# A minibinder for L-2,4-diaminobutyric acid acetyltransferase

The target is L-2,4-diaminobutyric acid acetyltransferase from Gammaproteobacteria.

Target sequence: MRNENTAMHIPDGRQSETILRTPTADDGPSVHQLISRCPPLDENSVYCNLLQCTHWASTCVIAETADEADESGKKTPGGFISGYLLPEDANTLFIWQVAVDRTMRGKGLAGKMLRAILARDACRTVSHLQTTINPSNQASWKLFEKLAQDLGADMQRRTLFDASQFSDDHEEEVLLTIGPFDPSCLRD

Starting binder sequence: MTPEEQRILTMMLQVVHQLQRRRGRSFSLSPEQVREIVEFLRARGLDAERFRELVRRAANATTPAEREAAQEALSKEVLAQGRAIEAQ

The two are predicted to dock like this:
Amino acid sequence: MRNENTAMHIPDGRQSETILRTPTADDGPSVHQLISRCPPLDENSVYCNLLQCTHWASTCVIAETADEADESGKKTPGGFISGYLLPEDANTLFIWQVAVDRTMRGKGLAGKMLRAILARDACRTVSHLQTTINPSNQASWKLFEKLAQDLGADMQRRTLFDASQFSDDHEEEVLLTIGPFDPSCLRD
Amino acid sequence: MTPEEQRILTMMLQVVHQLQRRRGRSFSLSPEQVREIVEFLRARGLDAERFRELVRRAANATTPAEREAAQEALSKEVLAQGRAIEAQ
């Protein structure tokens, strides 16, 4: 007497497990497309994204859904973070961009991605994180404030600005430094 | 990629990032950083003098419009040099 109601409730595959992984060269173009869908972010050349996904892959991360693909059958990432160790100070990880697709927001994904980078062998001696944030970007402030809190780390802010006398002014930027912290607790 | 190549390419990526965020604003590379990139390009047989000239042009620009144009040219040159390093 049990009635199976599968026709009315087809499972939605969109909510599959999210996978965080190191990018490869094949990811450059799809990362470029993701960033173009995140309008506040400045677009990089495809070549710049290829460099991030190859030579800097160890300090970058891709988020994707295991089952989801675009109309062509190719997966597109739901998130991407690019970073690099400062060439003058390998104890500092610089975060260039944090991109999260609109459909993946509200899940704490950006924080999970940052922690995944910090947990890598490439970051085992990292004690500080830096990034630049526009003062009005509340989402980025909340993200990095929570990260600093979770790491038990101090935050320092320094305004970066120059004299601009034209109507095409960019908002002043803040250099945020988080640290010191010990990333070893993230590598469990 | 060698550690020296990675260090230099990271410095070049920093230049691209700074130019992207500064768009017509003042921008300064340290003389030491410029020298290191120039020396590396020369050692690889690449056009270090074009890179140096574009750095100088961006540093000497006197209006935001002139500065933005010089910064865009420098950014394109840095990316072209990155491709050239990888092609070797």

Every structure here is computed, and every outcome comes from comparing predictions rather than measurements.

## The binder's first and fourth helices

Q: How does predicted affinity respond to glutamine in place of the binder's Met11, together with glutamate in place of Gln20?

A: It falls far below that of the baseline, the best design so far, which is still the starting binder. There, Met11 rests against target Pro87, while Gln20 touches target Asp42 and hydrogen-bonds to target Asn44 and the backbone of Glu43. The variant cannot be placed reliably, and neither change can be blamed alone.

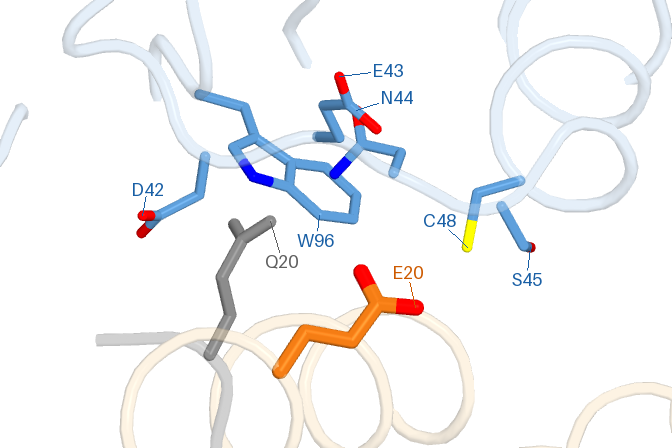
Glutamate in place of Gln20 near target Asp42, Glu43 and Asn44, with the old side chain gray, the new one orange and target residues blue. The close-ups each come from a single predicted structure, whose polar contacts are dashed; a bond that most other predictions lack is treated as absent in the text.

Q: Does tyrosine in place of Leu13, with isoleucine in place of Leu79, give the binder better predicted affinity than the baseline has?

A: No, predicted affinity is poorer. Leu13, in the binder's first helix, lies against target Trp56 and Trp96, and Leu79, in its fourth, meets target Tyr47. A bulkier ring or a differently branched side chain may fit less well, though the variant's position is uncertain.

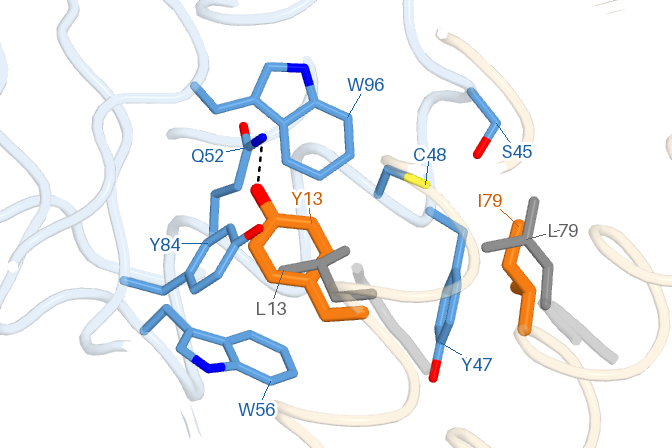
Tyrosine in place of Leu13 and isoleucine in place of Leu79, with target Tyr47, Trp56 and Trp96.

Q: Does aspartate in place of the binder's Leu13 compromise recognition of the target?

A: Yes, predicted recognition suffers badly, and no dependable binding arrangement emerges. A short, charged side chain is costly to remove from water and probably cannot replace leucine's hydrophobic contact with the two target tryptophans.

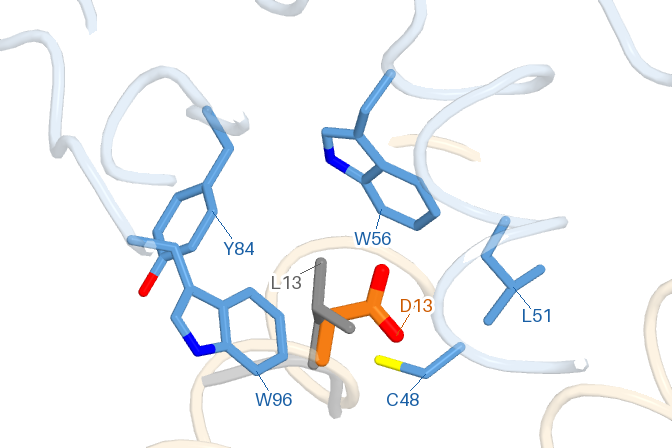
Aspartate in place of Leu13, overlaid on the earlier design's pose, with target Trp56, Tyr84 and Trp96.

Q: Should we expect a binder with tyrosine in place of Gln14 to bind worse than the baseline?

A: Yes, it is predicted to bind worse. Gln14 sits against target Tyr84 and Pro87, where a rigid ring may be hard to accommodate. The modelled complex is too uncertain to confirm that.

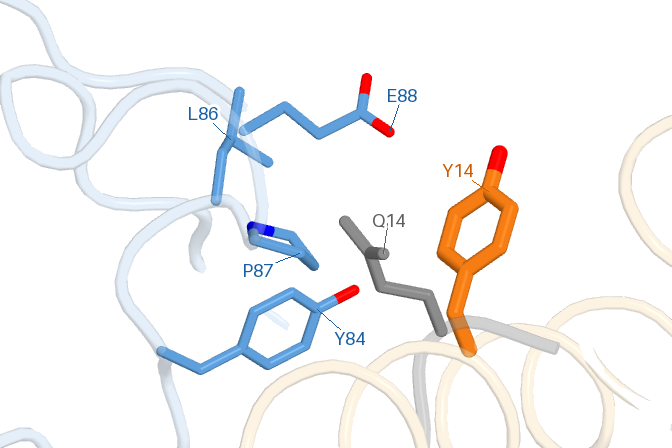
Tyrosine in place of Gln14, beside target Tyr84, Pro87 and Glu88.

Q: What happens to predicted affinity with methionine in place of the binder's Thr10 and tyrosine in place of Gly82?

A: It falls. Thr10 hydrogen-bonds to target Trp56 and nestles against Trp56, Tyr84 and Pro87, whereas methionine, lacking a hydroxyl, keeps only the packing with Trp56. Binder Gly82 merely grazes target Tyr47, while tyrosine reaches target Leu51, His55 and Trp56 and hydrogen-bonds to His55. Binder Met1 and Gln6 lose their own contacts with that histidine. The losses may outweigh the gains, but this trial does not separate the two changes.

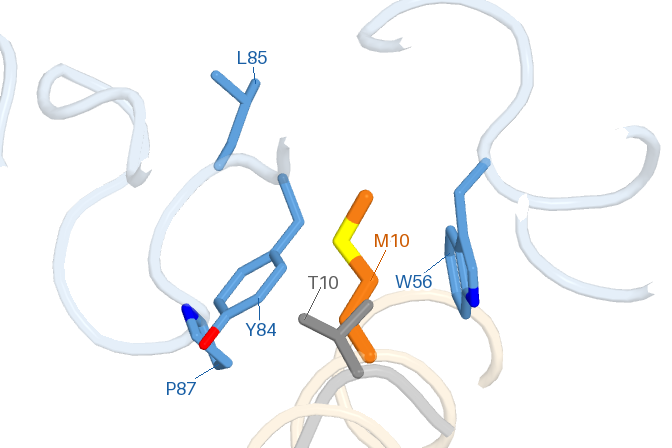
Methionine in place of Thr10, with target Trp56, Tyr84 and Pro87.

## Around the target's Pro87 and His55

Q: Is predicted affinity better with glutamine in place of the binder's Met11 and arginine in place of Gln33?

A: Yes, predicted affinity is better, and both changes enter the baseline. Gln11 touches target Pro87 as methionine does, and position 33, in the binder's second helix, makes no consistent target contact with either side chain. Elsewhere, binder His17 gains a hydrogen bond to target Tyr84, and binder Leu9 and Leu79 reach target His55 and Cys48, respectively. Binder Gln20 loses its bonds to target Glu43 and Asn44. The contacts do not reveal which change helps.

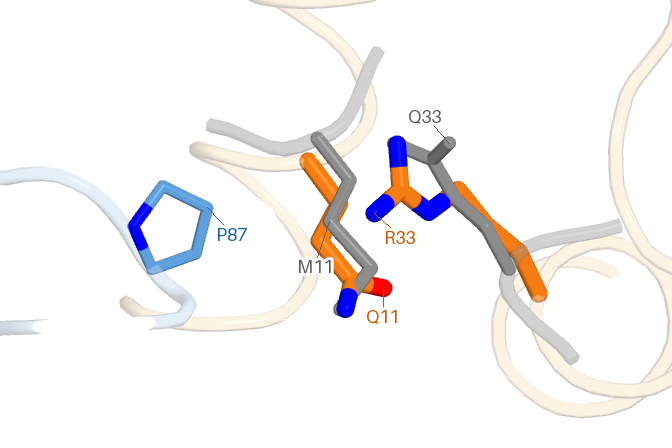
Glutamine in place of Met11 and arginine in place of Gln33, with target Pro87.

Q: Is recognition compromised by tryptophan in place of the binder's Arg7 and alanine in place of Leu9?

A: Yes, predicted recognition is far poorer. In the baseline, Arg7 leans on target Pro87 and Leu9 on target His55 and Trp56. Alanine may be too short, or tryptophan too bulky, but the variant has no trustworthy placement to tell us.

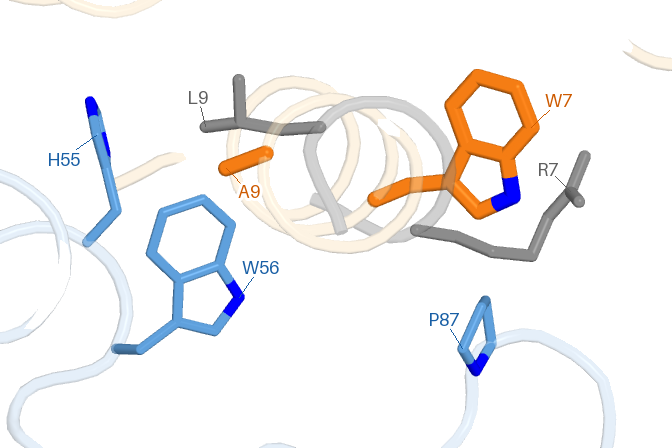
Tryptophan in place of Arg7 and alanine in place of Leu9, overlaid on the earlier design's pose, with target His55, Trp56 and Pro87.

Q: With glutamate in place of Gln11 and isoleucine in place of Leu13, is the binder expected to bind worse than the baseline?

A: Yes, much worse, and its predicted position is unreliable. The changes put a charge where the binder meets target Pro87 and reshape the side chain that fits against target Trp56, Tyr84 and Trp96. Isoleucine branches next to the backbone and suits helices less well than leucine, but either change could be responsible.

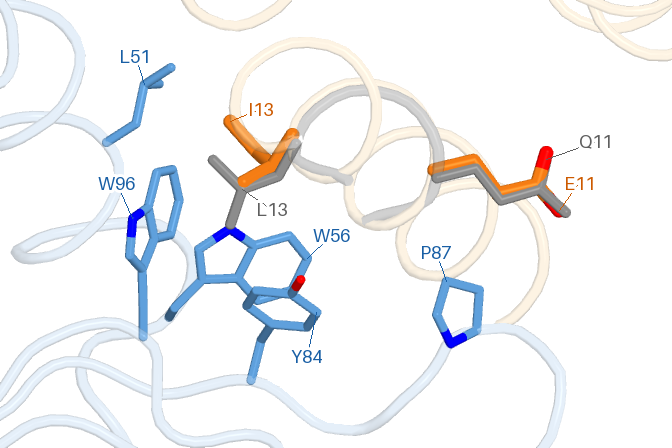
Glutamate in place of Gln11 and isoleucine in place of Leu13, with target Trp56, Tyr84, Pro87 and Trp96.

Q: How does predicted affinity move with tyrosine in place of the binder's Met1 and leucine in place of Val16?

A: It drops sharply. Tyr1 settles against target His55, which methionine only brushes, and Leu16, like valine, hardly reaches target Trp96. Binder Arg23 loses a salt bridge to target Asp42, while binder Arg21 gains one to target Glu173. These modest differences do not explain so large a drop.

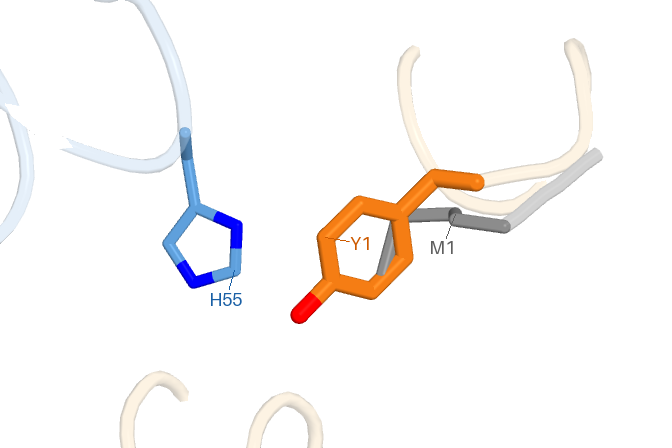
Tyrosine in place of Met1, next to target His55.

## Around the target's Trp96 and Tyr84

Q: Do tyrosine in place of Val16 and methionine in place of His17 give the binder better predicted affinity?

A: No, predicted affinity is far poorer. Tyr16 gains contacts with target Asn44 and Cys48 and a hydrogen bond to the backbone of Ser45. However, binder His17 hydrogen-bonds to target Tyr84 and Trp96 and lies against Phe94 and Trp96, and methionine retains only the Trp96 packing. The binder also shifts, taking its Leu13 off target Tyr84 and Trp96. The new contacts seem a poor exchange for those with the aromatic residues.

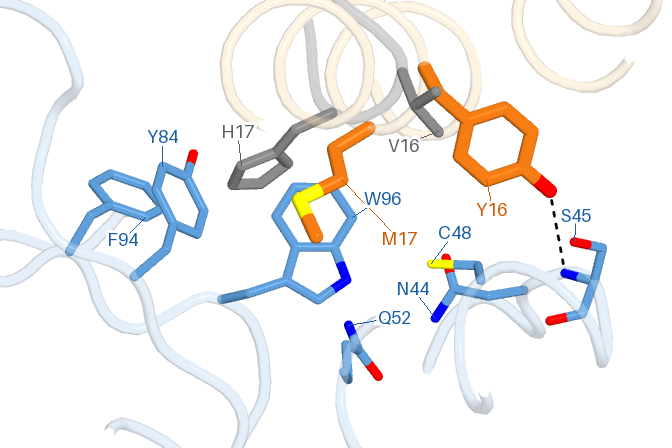
Tyrosine in place of Val16 and methionine in place of His17, with target Asn44, Tyr84, Phe94 and Trp96.

Q: Does alanine in place of the binder's Leu13 compromise recognition?

A: Yes, predicted recognition is severely weakened, with no clear docking position. A lone methyl group probably cannot span target Trp56, Tyr84 and Trp96 as leucine does. Since alanine is uncharged and favors helices, the result suggests that size and shape matter here.

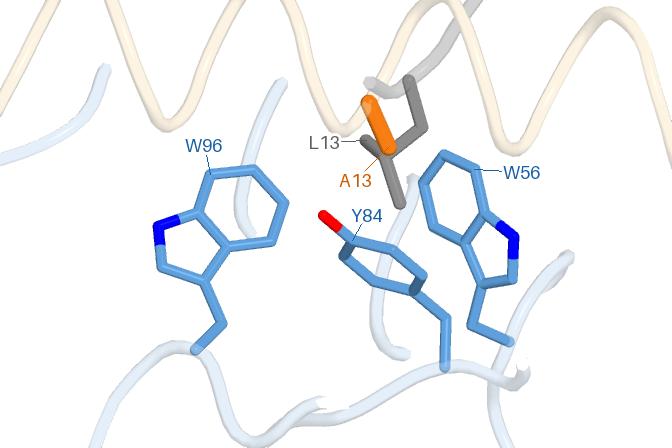
Alanine in place of Leu13, with target Trp56, Tyr84 and Trp96.

Q: Now that the baseline carries Gln11 and Arg33, should tyrosine in place of its Gln14 make predicted binding worse?

A: Yes, predicted binding is far worse. Here Gln14 touches target Tyr84 and Pro87 and hydrogen-bonds to target Glu88. Tyrosine keeps only the Tyr84 contact, and the binder moves on the target. Losses in two backgrounds suggest that this site prefers the slimmer, more flexible glutamine.

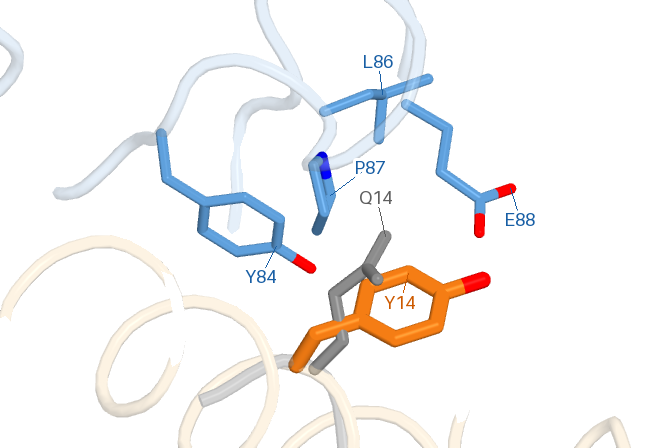
Tyrosine in place of Gln14, with target Tyr84, Pro87 and Glu88.

Q: What does glutamate in place of the binder's Gln20, as the only change, do to predicted affinity?

A: Predicted affinity rises, and Glu20 joins the baseline. Gln20 touches target Asp42 and Trp96 and hydrogen-bonds to the latter. Glutamate stays against Trp96 but touches and hydrogen-bonds to target Asn44, whose amide is a plausible partner for a carboxylate. Binder Arg21 also gains a salt bridge to target Glu173.

This design differs from the poorly faring variant of the first trial only by Arg33. That binder residue therefore appears to matter in this combination, although no direct contact explains why.

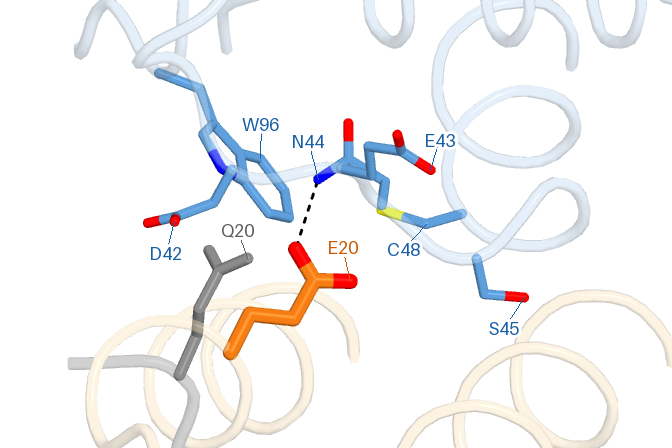
Glutamate in place of Gln20, with target Asp42, Asn44 and Trp96.

## The rim of the interface and beyond

Q: Does glycine in place of Ala48 give the binder better predicted affinity than the baseline has?

A: No, predicted affinity is much poorer. This position in the binder's third helix has no lasting target contact before or after, yet binder Glu72 and Ser75 lose touch with target Tyr47. Glycine may loosen the helix and so affect the interface indirectly.

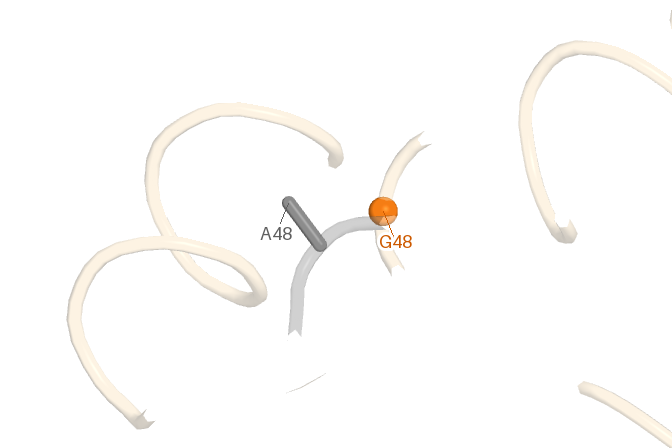
Glycine in place of Ala48, with no target residue near enough to draw.

Q: Do arginine in place of the binder's Glu68 and leucine in place of Glu86 compromise recognition?

A: Yes, predicted recognition declines steeply. Both lie in the fourth helix, where position 68 makes no regular target contact either way. Leu86 rests on target His55, which glutamate only skims. The binder shifts, however, losing hydrogen bonds from its Gln6 to the backbone of target His55 and from its His17 to target Tyr84. Those losses may account for the pair's effect.

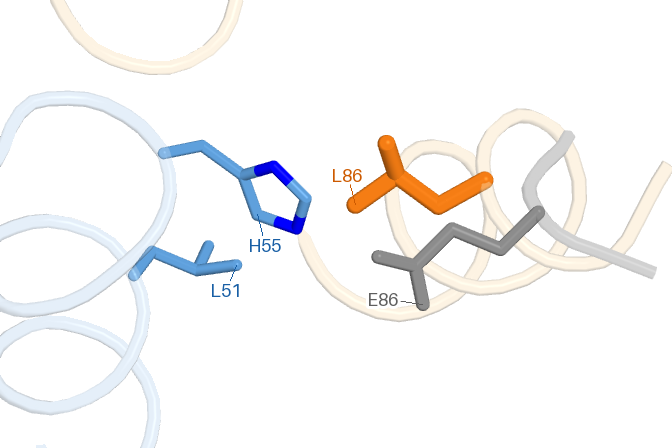
Leucine in place of Glu86, with the old binder overlaid on the new pose, near target Leu51 and His55.

Q: Should we expect the binder with isoleucine in place of Val15 to bind worse than the baseline?

A: Yes, it is predicted to bind far worse. Neither side chain consistently meets the target, but the binder repositions. Its His17 loses the bond to target Tyr84, and its Leu79 and Arg83 replace Glu72 and Ser75 against target Tyr47. The contacts leave unexplained why one extra carbon does so much.

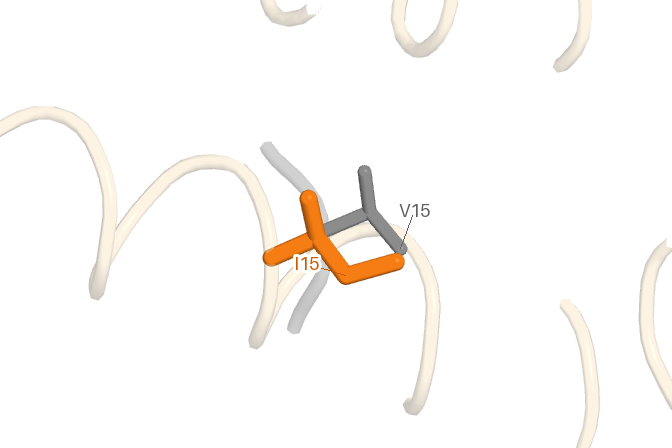
Isoleucine in place of Val15, with no target residue close enough to show.

## The whole interface

The best design overall has glutamine in place of Met11, glutamate in place of Gln20 and arginine in place of Gln33. It is predicted to bind far better than the starting binder, and its interface is modelled with confidence.

Final binder sequence: MTPEEQRILTQMLQVVHQLERRRGRSFSLSPERVREIVEFLRARGLDAERFRELVRRAANATTPAEREAAQEALSKEVLAQGRAIEAQ

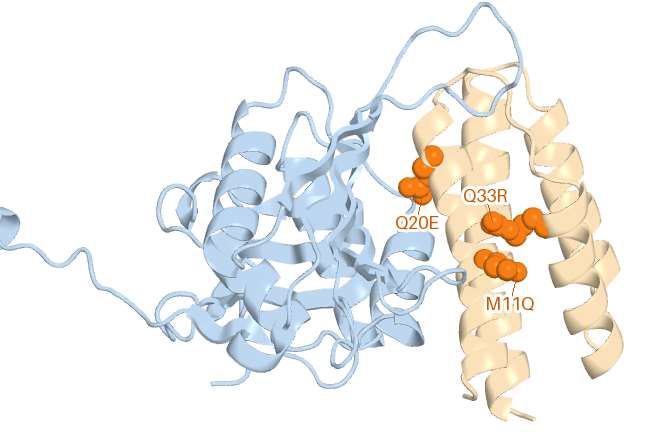
The whole final complex, with the target pale blue, the binder pale orange and side chains that differ from the start as orange spheres.

The predictions favor a binder whose first helix fits closely against the target's aromatic residues. That means leucine at binder position 13, against target Leu51, Trp56, Tyr84 and Trp96, with binder Leu9 nearby. Side chains that both pack and hydrogen-bond flank it: Thr10 bonds to target Trp56, and His17 to target Tyr84 and Trp96. Glutamines suit binder positions 11 and 14, beside target Pro87.

Farther along, the predictions favor binder Glu20 facing target Asn44, at least when the binder also has Arg33. Binder arginines 21, 22, 23 and 25 pair with acidic residues in the target's loops, while the fourth helix covers target Tyr47, Leu51 and Thr54.

They disfavor alanine or aspartate at binder position 13, tyrosine at 14, and combinations that add peripheral contacts at the expense of the central hydrogen bonds. Even away from direct contact, they prefer the binder's Ala48 to glycine and its Val15 to isoleucine.